A binder for this site on an Hpt domain-containing protein from Planctomycetota had to cover nonpolar and aromatic side chains on neighboring helices while accommodating the acidic and basic groups around them. Burying nonpolar surface is generally favorable, but taking water from a charge without supplying a partner is costly.

Target sequence: MPVPPNTPGPQSQQSPIVSEFASDPDMAELVALFVQEMPARLASLKASWQSQELSEVQRLAHQIKGASGGYGFSQVGSAAAALEKSLIALSEGSSRSSTDELRSKFDELISLCQRVRT

Starting minibinder, 94 residues: SRRERRRAVLDELERAIEEFRARGGDPDDEAAMVRIFALAFRLAREFGSREFARYLSEALREYNRAMARDEPFDPLAALLRELERYIREFRREV

This is the structural model for those sequences.
């Protein structure tokens, strides 16, 4: 089981990700509240990863994939889908992903989620 | 026209709710719930109803909190009843 790296990467907040619906007045409050609650989703995802509860990571990635699409964060949704797909393959006994690839997908999802802005 | 826009959003929101229920009415289907909320906010704006907009904002905060914490969204039935009540009230104005 991979252990999350303790070394911070260069994925700083330099490139904010804005919703595809940012200019839609009917979506503005929806997007704002989704962004406001993203830290709570991240905390759950990180906790499950640190505990090596990969089935829970898979479930959370699935939820983030669905939610991100609805709020217009397609890049986040794609990263969540990639992580979910790898976790499903692992749970089914498919040797499609190495532990390094899985960690890389997890780190990418976390990095993107930290960059979402209104 | 304004009348046509108002009728269209009423119809579209009703259809979104019907489709949501037909698929099982699961609030964890966040794409479906987001669509319903977005249409409801459009309805509030087209009819200029600050009361409805305030209600939607409160329900949306509770919904996002529940989803982000993986908790049940217990007010779903109440939300759908209120949306249907507002649809009926606004339709009488068209």
């Amino acid at each position: 089981m991979p252990v999350p790296p303790n070394t911070p990467g260069p994925q700083s907040q330099q490139s904010p990700i804005v919703s595809e619906f940012a200019s839609d007045p009917d979506m503005a409050e929806l997007v704002a509240l989704f962004v406001q609650e993203m830290p709570a989703r991240l905390a759950s995802l990180k906790a499950s990863w640190q505990s090596q509860e990969l089935s829970e990571v898979q479930r959370l990635a699935h939820q983030i994939k669905g939610a991100s699409g609805g709020y217009g964060f397609s890049q986040v949704g794609s990263a969540a889908a990639a992580l979910e797909k790898s976790l499903i393959a692992l749970s089914e006994g498919s040797s499609r992903s190495s532990t390094d690839e899985l960690r890389s997908k997890f780190d990418e999802l976390i990095s993107l989620c930290q960059r979402v802005r209104t | 026209s304004r009348r046509e826009r108002r009728r269209a959003v009423l119809d579209e929101l009703e259809r979104a709710i019907e489709e949501f229920r037909a698929r099982g009415g699961d609030p964890d289907d966040e794409a479906a719930m987001v669509r319903i909320f977005a249409l409801a906010f459009r309805l509030a704006r087209e009819f200029g109803s600050r009361e409805f907009a305030r209600y939607l904002s409160e329900a949306l905060r509770e919904y996002n909190r529940a989803m982000a914490r993986d908790e049940p969204f217990d007010p779903l039935a109440a939300l759908l009843r209120e949306l249907e009540r507002y649809i009926r009230e606004f339709r009488r104005e068209v």

All structures and binding changes here were computed by a model that predicts and rates interfaces, not measured. The binder engaged the target through its second and third helices and the following loop. Each variant was made from the best design so far.

## Variant 1

R61->M + N64->H changed the binder's third helix. R61 had formed a salt bridge with target E29, N64 had hydrogen-bonded to target Y71, and both had rested against target L33. The variant was expected to be a much weaker binder than the start. H64 kept the hydrogen bond and added contact with target F34, but M61 only grazed L33. The lost salt bridge or the bulkier ring could have been responsible.

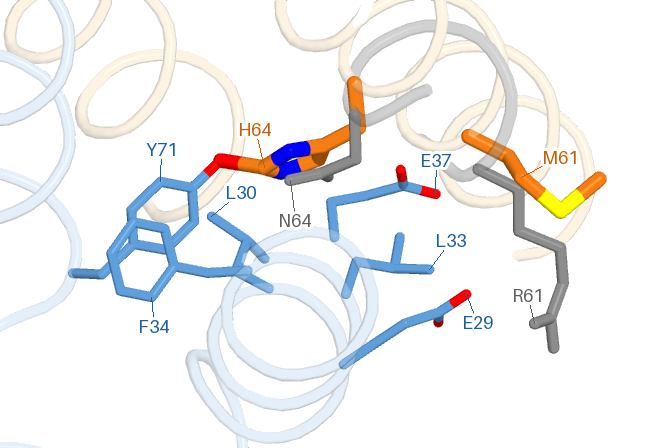
R61->M + N64->H near target E29, L33, F34 and Y71, with old side chains in gray, new ones in orange and target residues in blue. Only one of the repeated predictions is pictured each time, with dashes for its possible hydrogen bonds; a bond that most other predictions lack is treated as absent in the text.

## Variant 2

Binder R45 had paired with target D26, and binder A68 had lain against target E37. With R45->Q + A68->M, a far weaker binder was expected. No reliable bound arrangement emerged, so a missing charge pair and crowding near E37 remained only possible explanations.

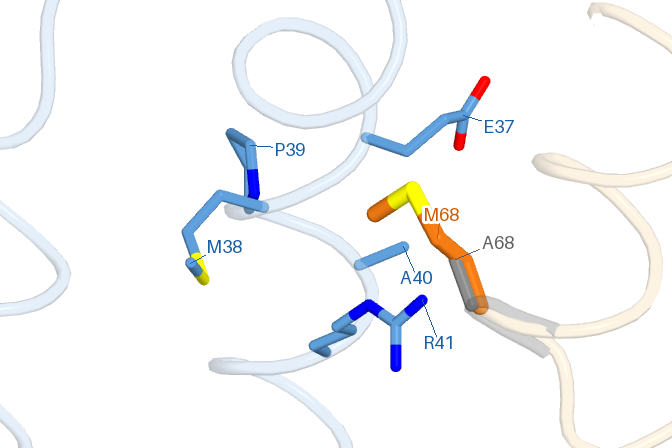
A68->M near target E37, A40 and R41, with the variant overlaid on the earlier design's pose.

## Variant 3

V34->I + D70->E lengthened two binder side chains. V34, on the second helix, had touched target L30, G70 and Y71, while loop residue D70 had paired with target R59 close to the like-charged target E56. This was expected to be a weaker binder. I34 traded L30 for target A67, and E70 added contact with target L60 but stayed near E56. Binder R61 lost its salt bridge. Unrelieved repulsion may have combined with shifted packing.

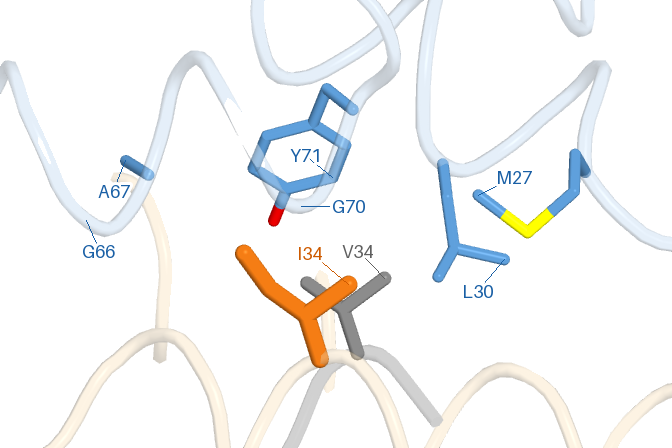
V34->I among target L30, A67, G70 and Y71.

## Variant 4

F41->L + N64->W replaced a second-helix ring that had covered target L30 and the amide bonded to target Y71. The prediction was for a much weaker binder, whose position on the target was uncertain. Tryptophan may have been too large for the space beside target L33, though neither swap was tested alone.

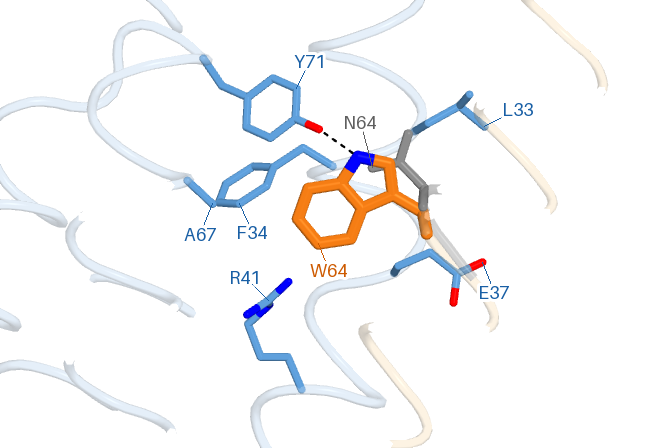
N64->W beside target L33, F34 and Y71.

## Variant 5

Binder V34 had sat against target L30, G70 and Y71, and binder A38 had only brushed target D26, M27 and L30. V34->Y + A38->R was expected to give a far weaker binder. The complex could not be modelled with confidence. Two much larger side chains on one helical face plausibly kept the proteins from approaching closely.

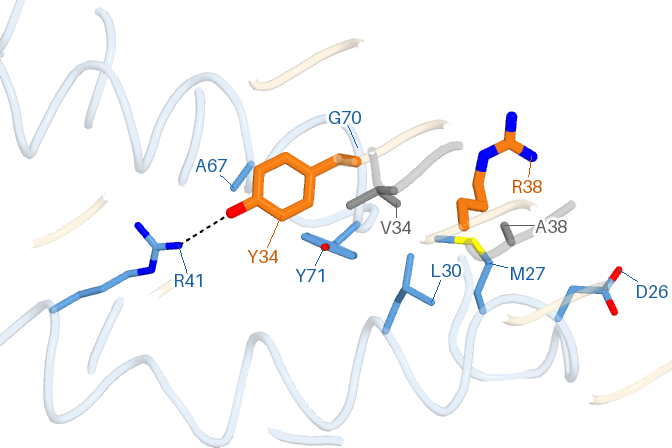
V34->Y + A38->R near target D26, M27, L30, G70 and Y71.

## Variant 6

N64->F + R69->V put nonpolar groups where the binder had made a hydrogen bond to target Y71 and a salt bridge to target E37. A much weaker binder was expected, leaving the start as the best design so far. There was no dependable structure to inspect, but neither new side chain could have supplied the old polar interaction.

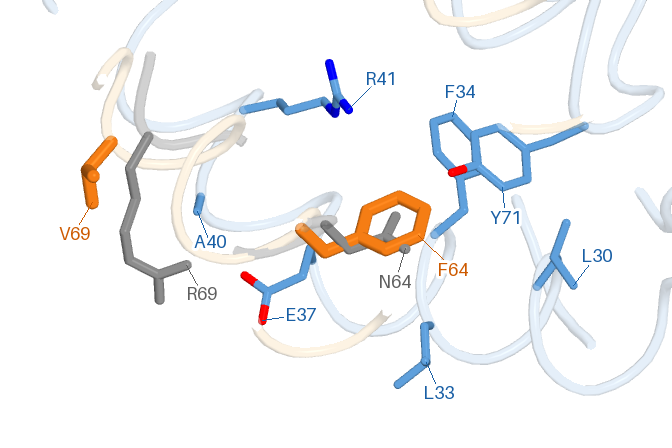
N64->F + R69->V near target L33, E37 and Y71, superimposed on the earlier design's pose.

## Variant 7

F41->I + D70->Q replaced the binder's ring on target L30 and its loop acid near target E56 and R59. This variant was expected to be a stronger binder, and both swaps were carried forward. I41 touched target D26 as well as L30, while Q70 hydrogen-bonded to target S44 and leaned on target L60. Binder R45 gained contact with target P25, and binder R61 lost its salt bridge. Removing a negative charge near E56 may have outweighed losing the pairing with R59, although the isoleucine could also have contributed.

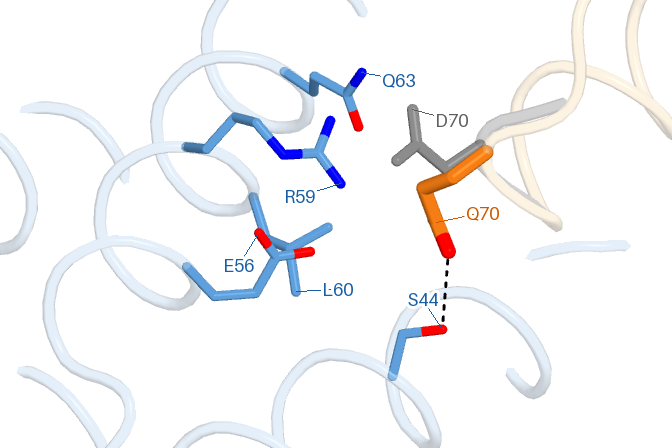
D70->Q among target S44, E56, R59 and L60.

## Variant 8

On the binder's second helix, E30 had paired with target R41 and touched target A67, while I41 had met target D26 and L30. E30->K + I41->T was expected to be a far weaker binder than variant 7, and its placement was unreliable. Lysine probably repelled the target arginine, and threonine offered less nonpolar surface.

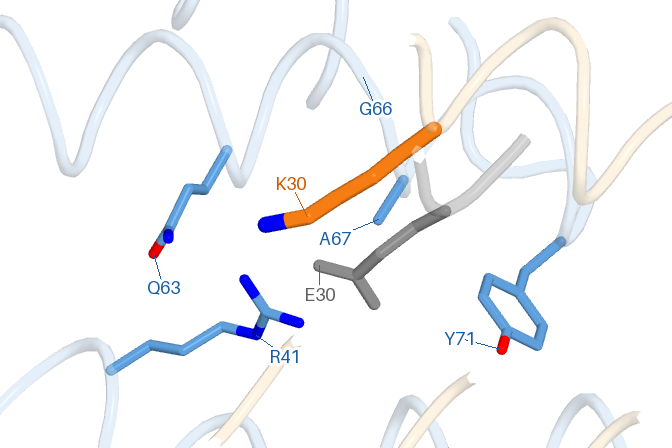
E30->K near target R41, Q63 and A67.

## Variant 9

R45->Q + Q70->F changed opposite ends of the interface. Binder R45 had touched target P25 and paired with target D26, and binder Q70 had engaged target S44 and L60. The expected result was a much weaker binder. F70 spread across target S44, R59, L60 and Q63 without the hydrogen bond, while Q45 hardly reached P25 or D26. The broader packing apparently could not repay the polar losses.

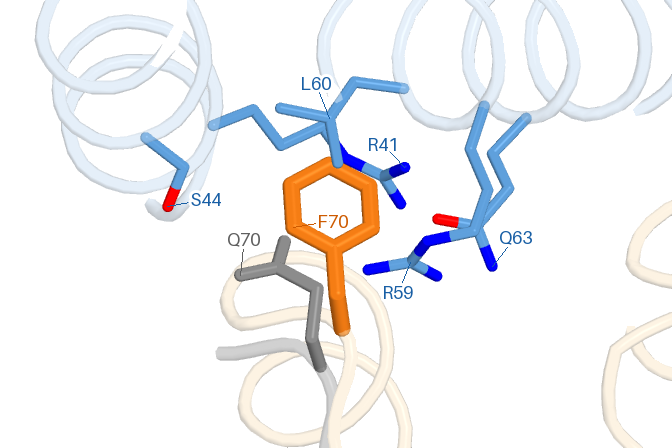
Q70->F beside target S44, R59, L60 and Q63.

## Variant 10

In the binder's third helix, L60 had nestled against target E29, L30 and L33, and A68 against target E37. After L60->R + A68->L, the design was expected to be a far weaker binder. No trustworthy complex was obtained. Placing a charge against two target leucines was a likely cost, and the larger residue at binder position 68 may have added to it.

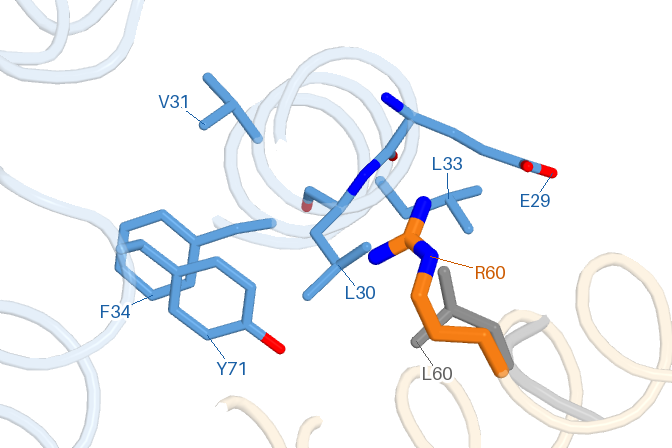
L60->R near target E29, L30 and L33, overlaid on the earlier design's pose.

## Variant 11

N64->M + M67->Y replaced the binder's hydrogen-bond partner for target Y71 and a third-helix methionine that had just grazed target R41. A much weaker binder was predicted. M64 touched target L33, F34 and Y71 without a hydrogen bond, and Y67 lay against target R41 and Q63. Binder E30 now bonded to Y71, and binder Q70 switched its bond from target S44 to R59. Disturbing this polar network may have cost more than the added packing returned.

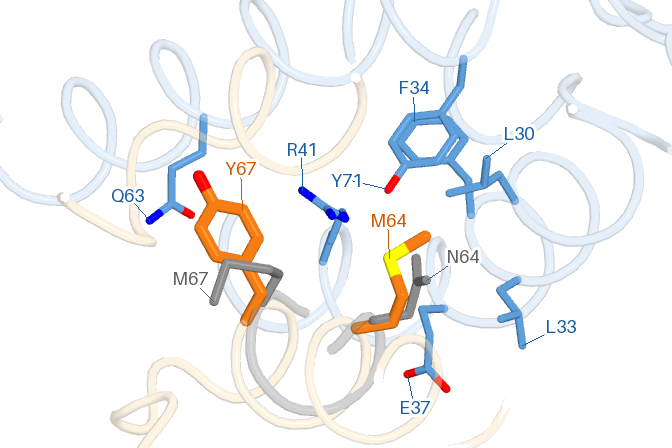
N64->M + M67->Y near target L33, F34, R41, Q63 and Y71.

## Variant 12

Binder A68 and R69 had both met target E37, the latter through a salt bridge. A68->V + R69->Y was expected to make a weaker binder. V68 kept its contact, but Y69 only skimmed target E37 and A40. The hydrogen bonds from binder N64 to target Y71 and from binder Q70 to target S44 also disappeared, with Q70 turning to target R59. Losing the charge pair may have loosened this end of the helix.

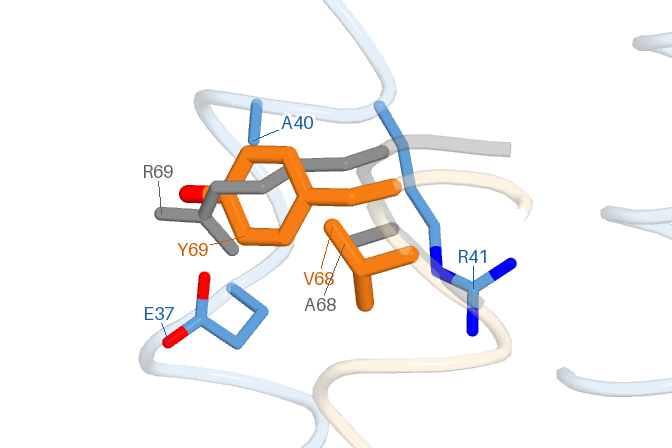
A68->V + R69->Y beside target E37, A40 and R41.

## Variant 13

A38->G + R45->Q altered a binder alanine lightly touching target D26, M27 and L30, and the arginine engaged with target P25 and D26. The variant was expected to be a far weaker binder. Q45 still touched D26 but made no salt bridge, and G38 made only faint contact. The missing charge was a plausible cause, as was glycine's tendency to destabilize helices.

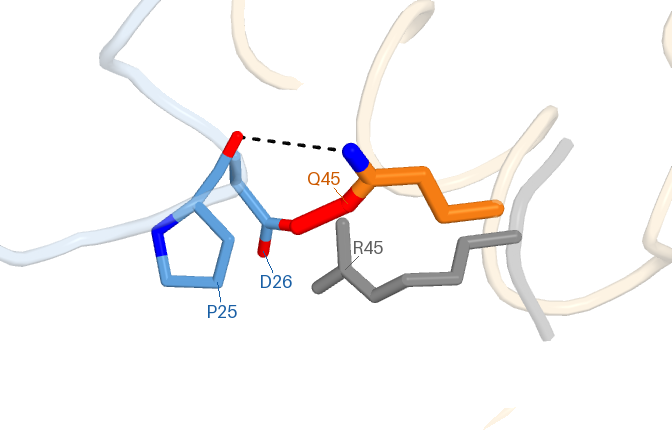
R45->Q next to target P25 and D26.

## Variant 14

E30->A + R42->L removed two charges from the binder's second helix, where E30 had paired with target R41 and R42 had lain against target D26. A much weaker binder was expected, with no well-defined docking position. Both swaps took away a charge opposite to the nearby target residue's, which probably reduced attraction.

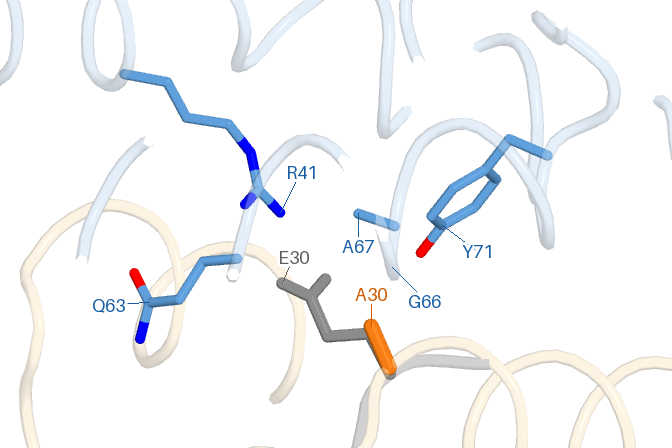
E30->A near target R41 and A67, superimposed on the earlier design's pose.

## Variant 15

Binder E30 had reached target R41 and A67, and binder F37 had covered target L30. E30->D + F37->L made both smaller and was expected to yield a far weaker binder. L37 still touched L30. D30 lay against target G66 and A67 and bonded to the A67 backbone, but the salt bridge was gone. This suggested that the acid's reach mattered, although loss of the aromatic ring could not be discounted.

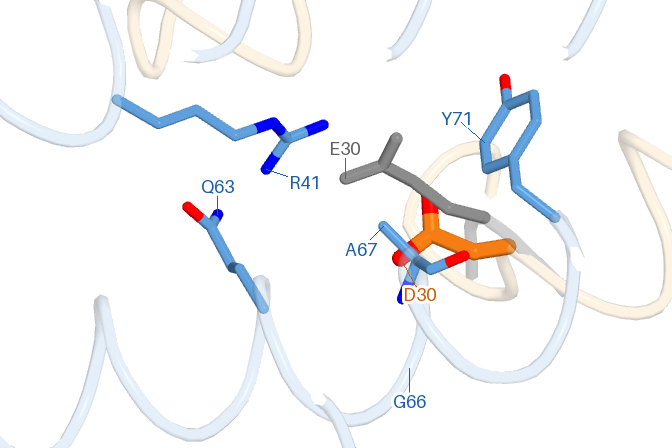
E30->D near target R41, G66 and A67.

## Variant 16

E30->Q + R42->M placed long neutral side chains at the binder positions that had met target R41 and D26, respectively. The design was expected to be a much weaker binder, so variant 7 remained the best design so far. Its contacts were too uncertain to read, but length without charge appeared insufficient at one or both positions.

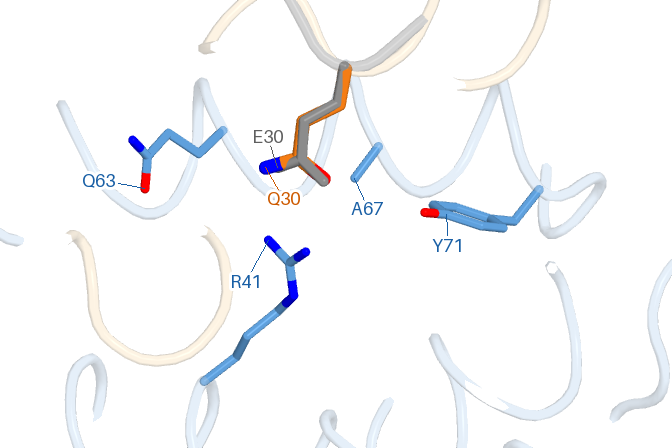
E30->Q near target R41, A67 and Y71, overlaid on the earlier design's pose.

## Variant 17

A31->I + V34->I enlarged two residues on the binder's second helix. A31 had scarcely reached target G66, while V34 had touched target L30, G70 and Y71. The variant was expected to be a stronger binder and became the best design so far. I34 kept those contacts and added target M27, whereas I31 only brushed target G66 and G70. Fuller nonpolar packing was a likely reason. However, V34->I had sat differently in variant 3, so any benefit seemed to depend on the surrounding sequence.

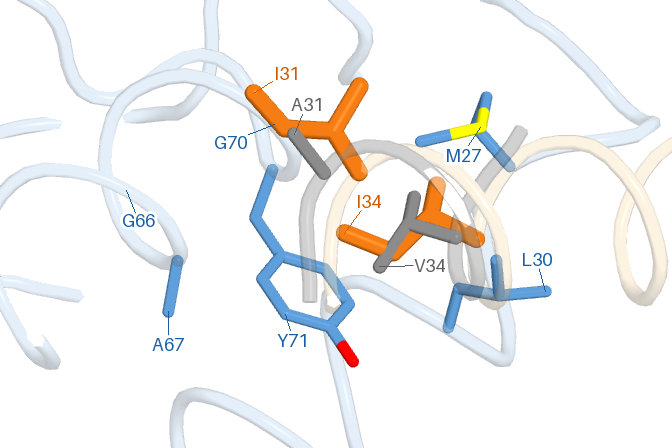
A31->I + V34->I among target M27, L30, G66, G70 and Y71.

## Variant 18

Binder I34 had spanned target M27, L30, G70 and Y71, with binder A38 lightly touching target D26, M27 and L30. I34->V + A38->G was expected to be a far weaker binder than variant 17. V34 held only G70 and Y71, and G38 remained at the fringe of contact. Trimming both residues may have left the patch poorly filled or the helix less stable.

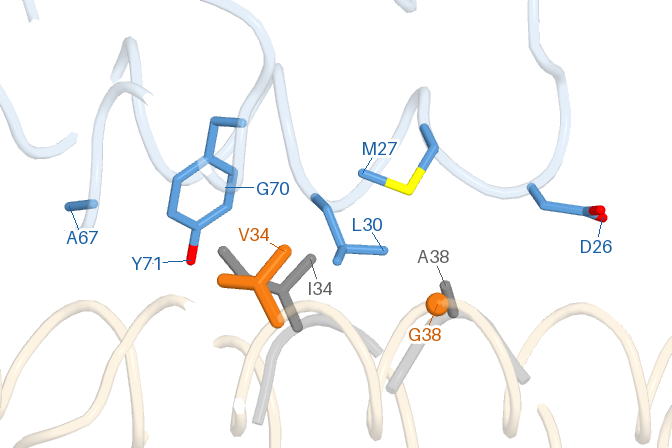
I34->V + A38->G near target D26, M27, L30, G70 and Y71.

## Variant 19

I34->V + I41->K replaced one binder isoleucine touching target M27, L30, G70 and Y71 and another touching target D26 and L30. It was expected to be about as strong a binder as variant 17 and was not carried forward. V34 kept only M27 and Y71, while K41 left L30 and formed a salt bridge with target E29. That pair may have offset the reduced packing. Since valine was tolerated here, glycine became the likelier culprit in variant 18.

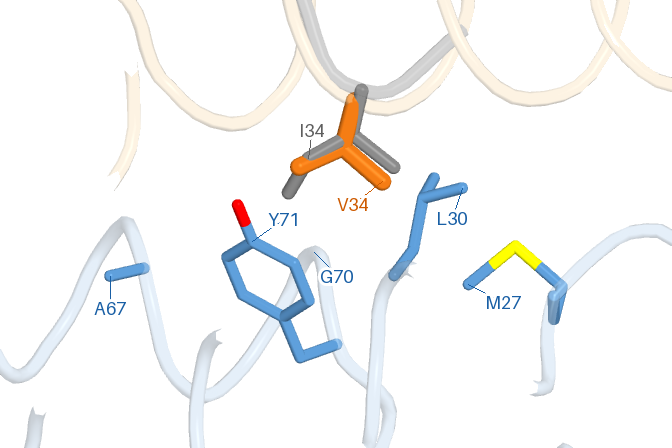
I34->V beside target M27, L30, G70 and Y71.

## The final design and what the target favored

The best design overall was variant 17, carrying A31->I + V34->I + F41->I + D70->Q. It was expected to be a much stronger binder than the start, and its interface was predicted with confidence.

Final sequence: SRRERRRAVLDELERAIEEFRARGGDPDDEIAMIRIFALAIRLAREFGSREFARYLSEALREYNRAMARQEPFDPLAALLRELERYIREFRREV

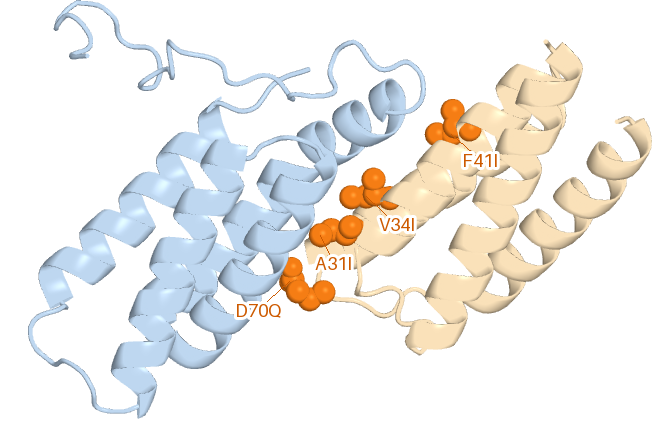
The whole final complex, with the target in pale blue, the binder in pale orange and the side chains changed from the start as orange spheres.

The predictions favored a nonpolar center, with binder I34, F37, I41 and L60 gathered around target L30, and I34 extending to target M27, G70 and Y71. Around it they favored matched charges: binder E30 for target R41, binder R42 and R45 for target D26, and binder R69 for target E37. Neutral amides suited binder position 64, where asparagine bonded to target Y71, and position 70, where glutamine bonded to target S44 without placing an acid near target E56. Binder position 41 also accepted lysine in one combination.

Because every swap came paired with another, these preferences for individual positions remained inferences. The predictions argued against shortening, neutralizing or reversing the binder's acid at 30, removing its arginines at 42, 45 or 69, and putting a charge at 60. They also disfavored glycine or arginine at 38, tyrosine at 34, and larger side chains at 64 or 68. Extra bulk generally fared poorly when it came at the price of a well-placed salt bridge or hydrogen bond.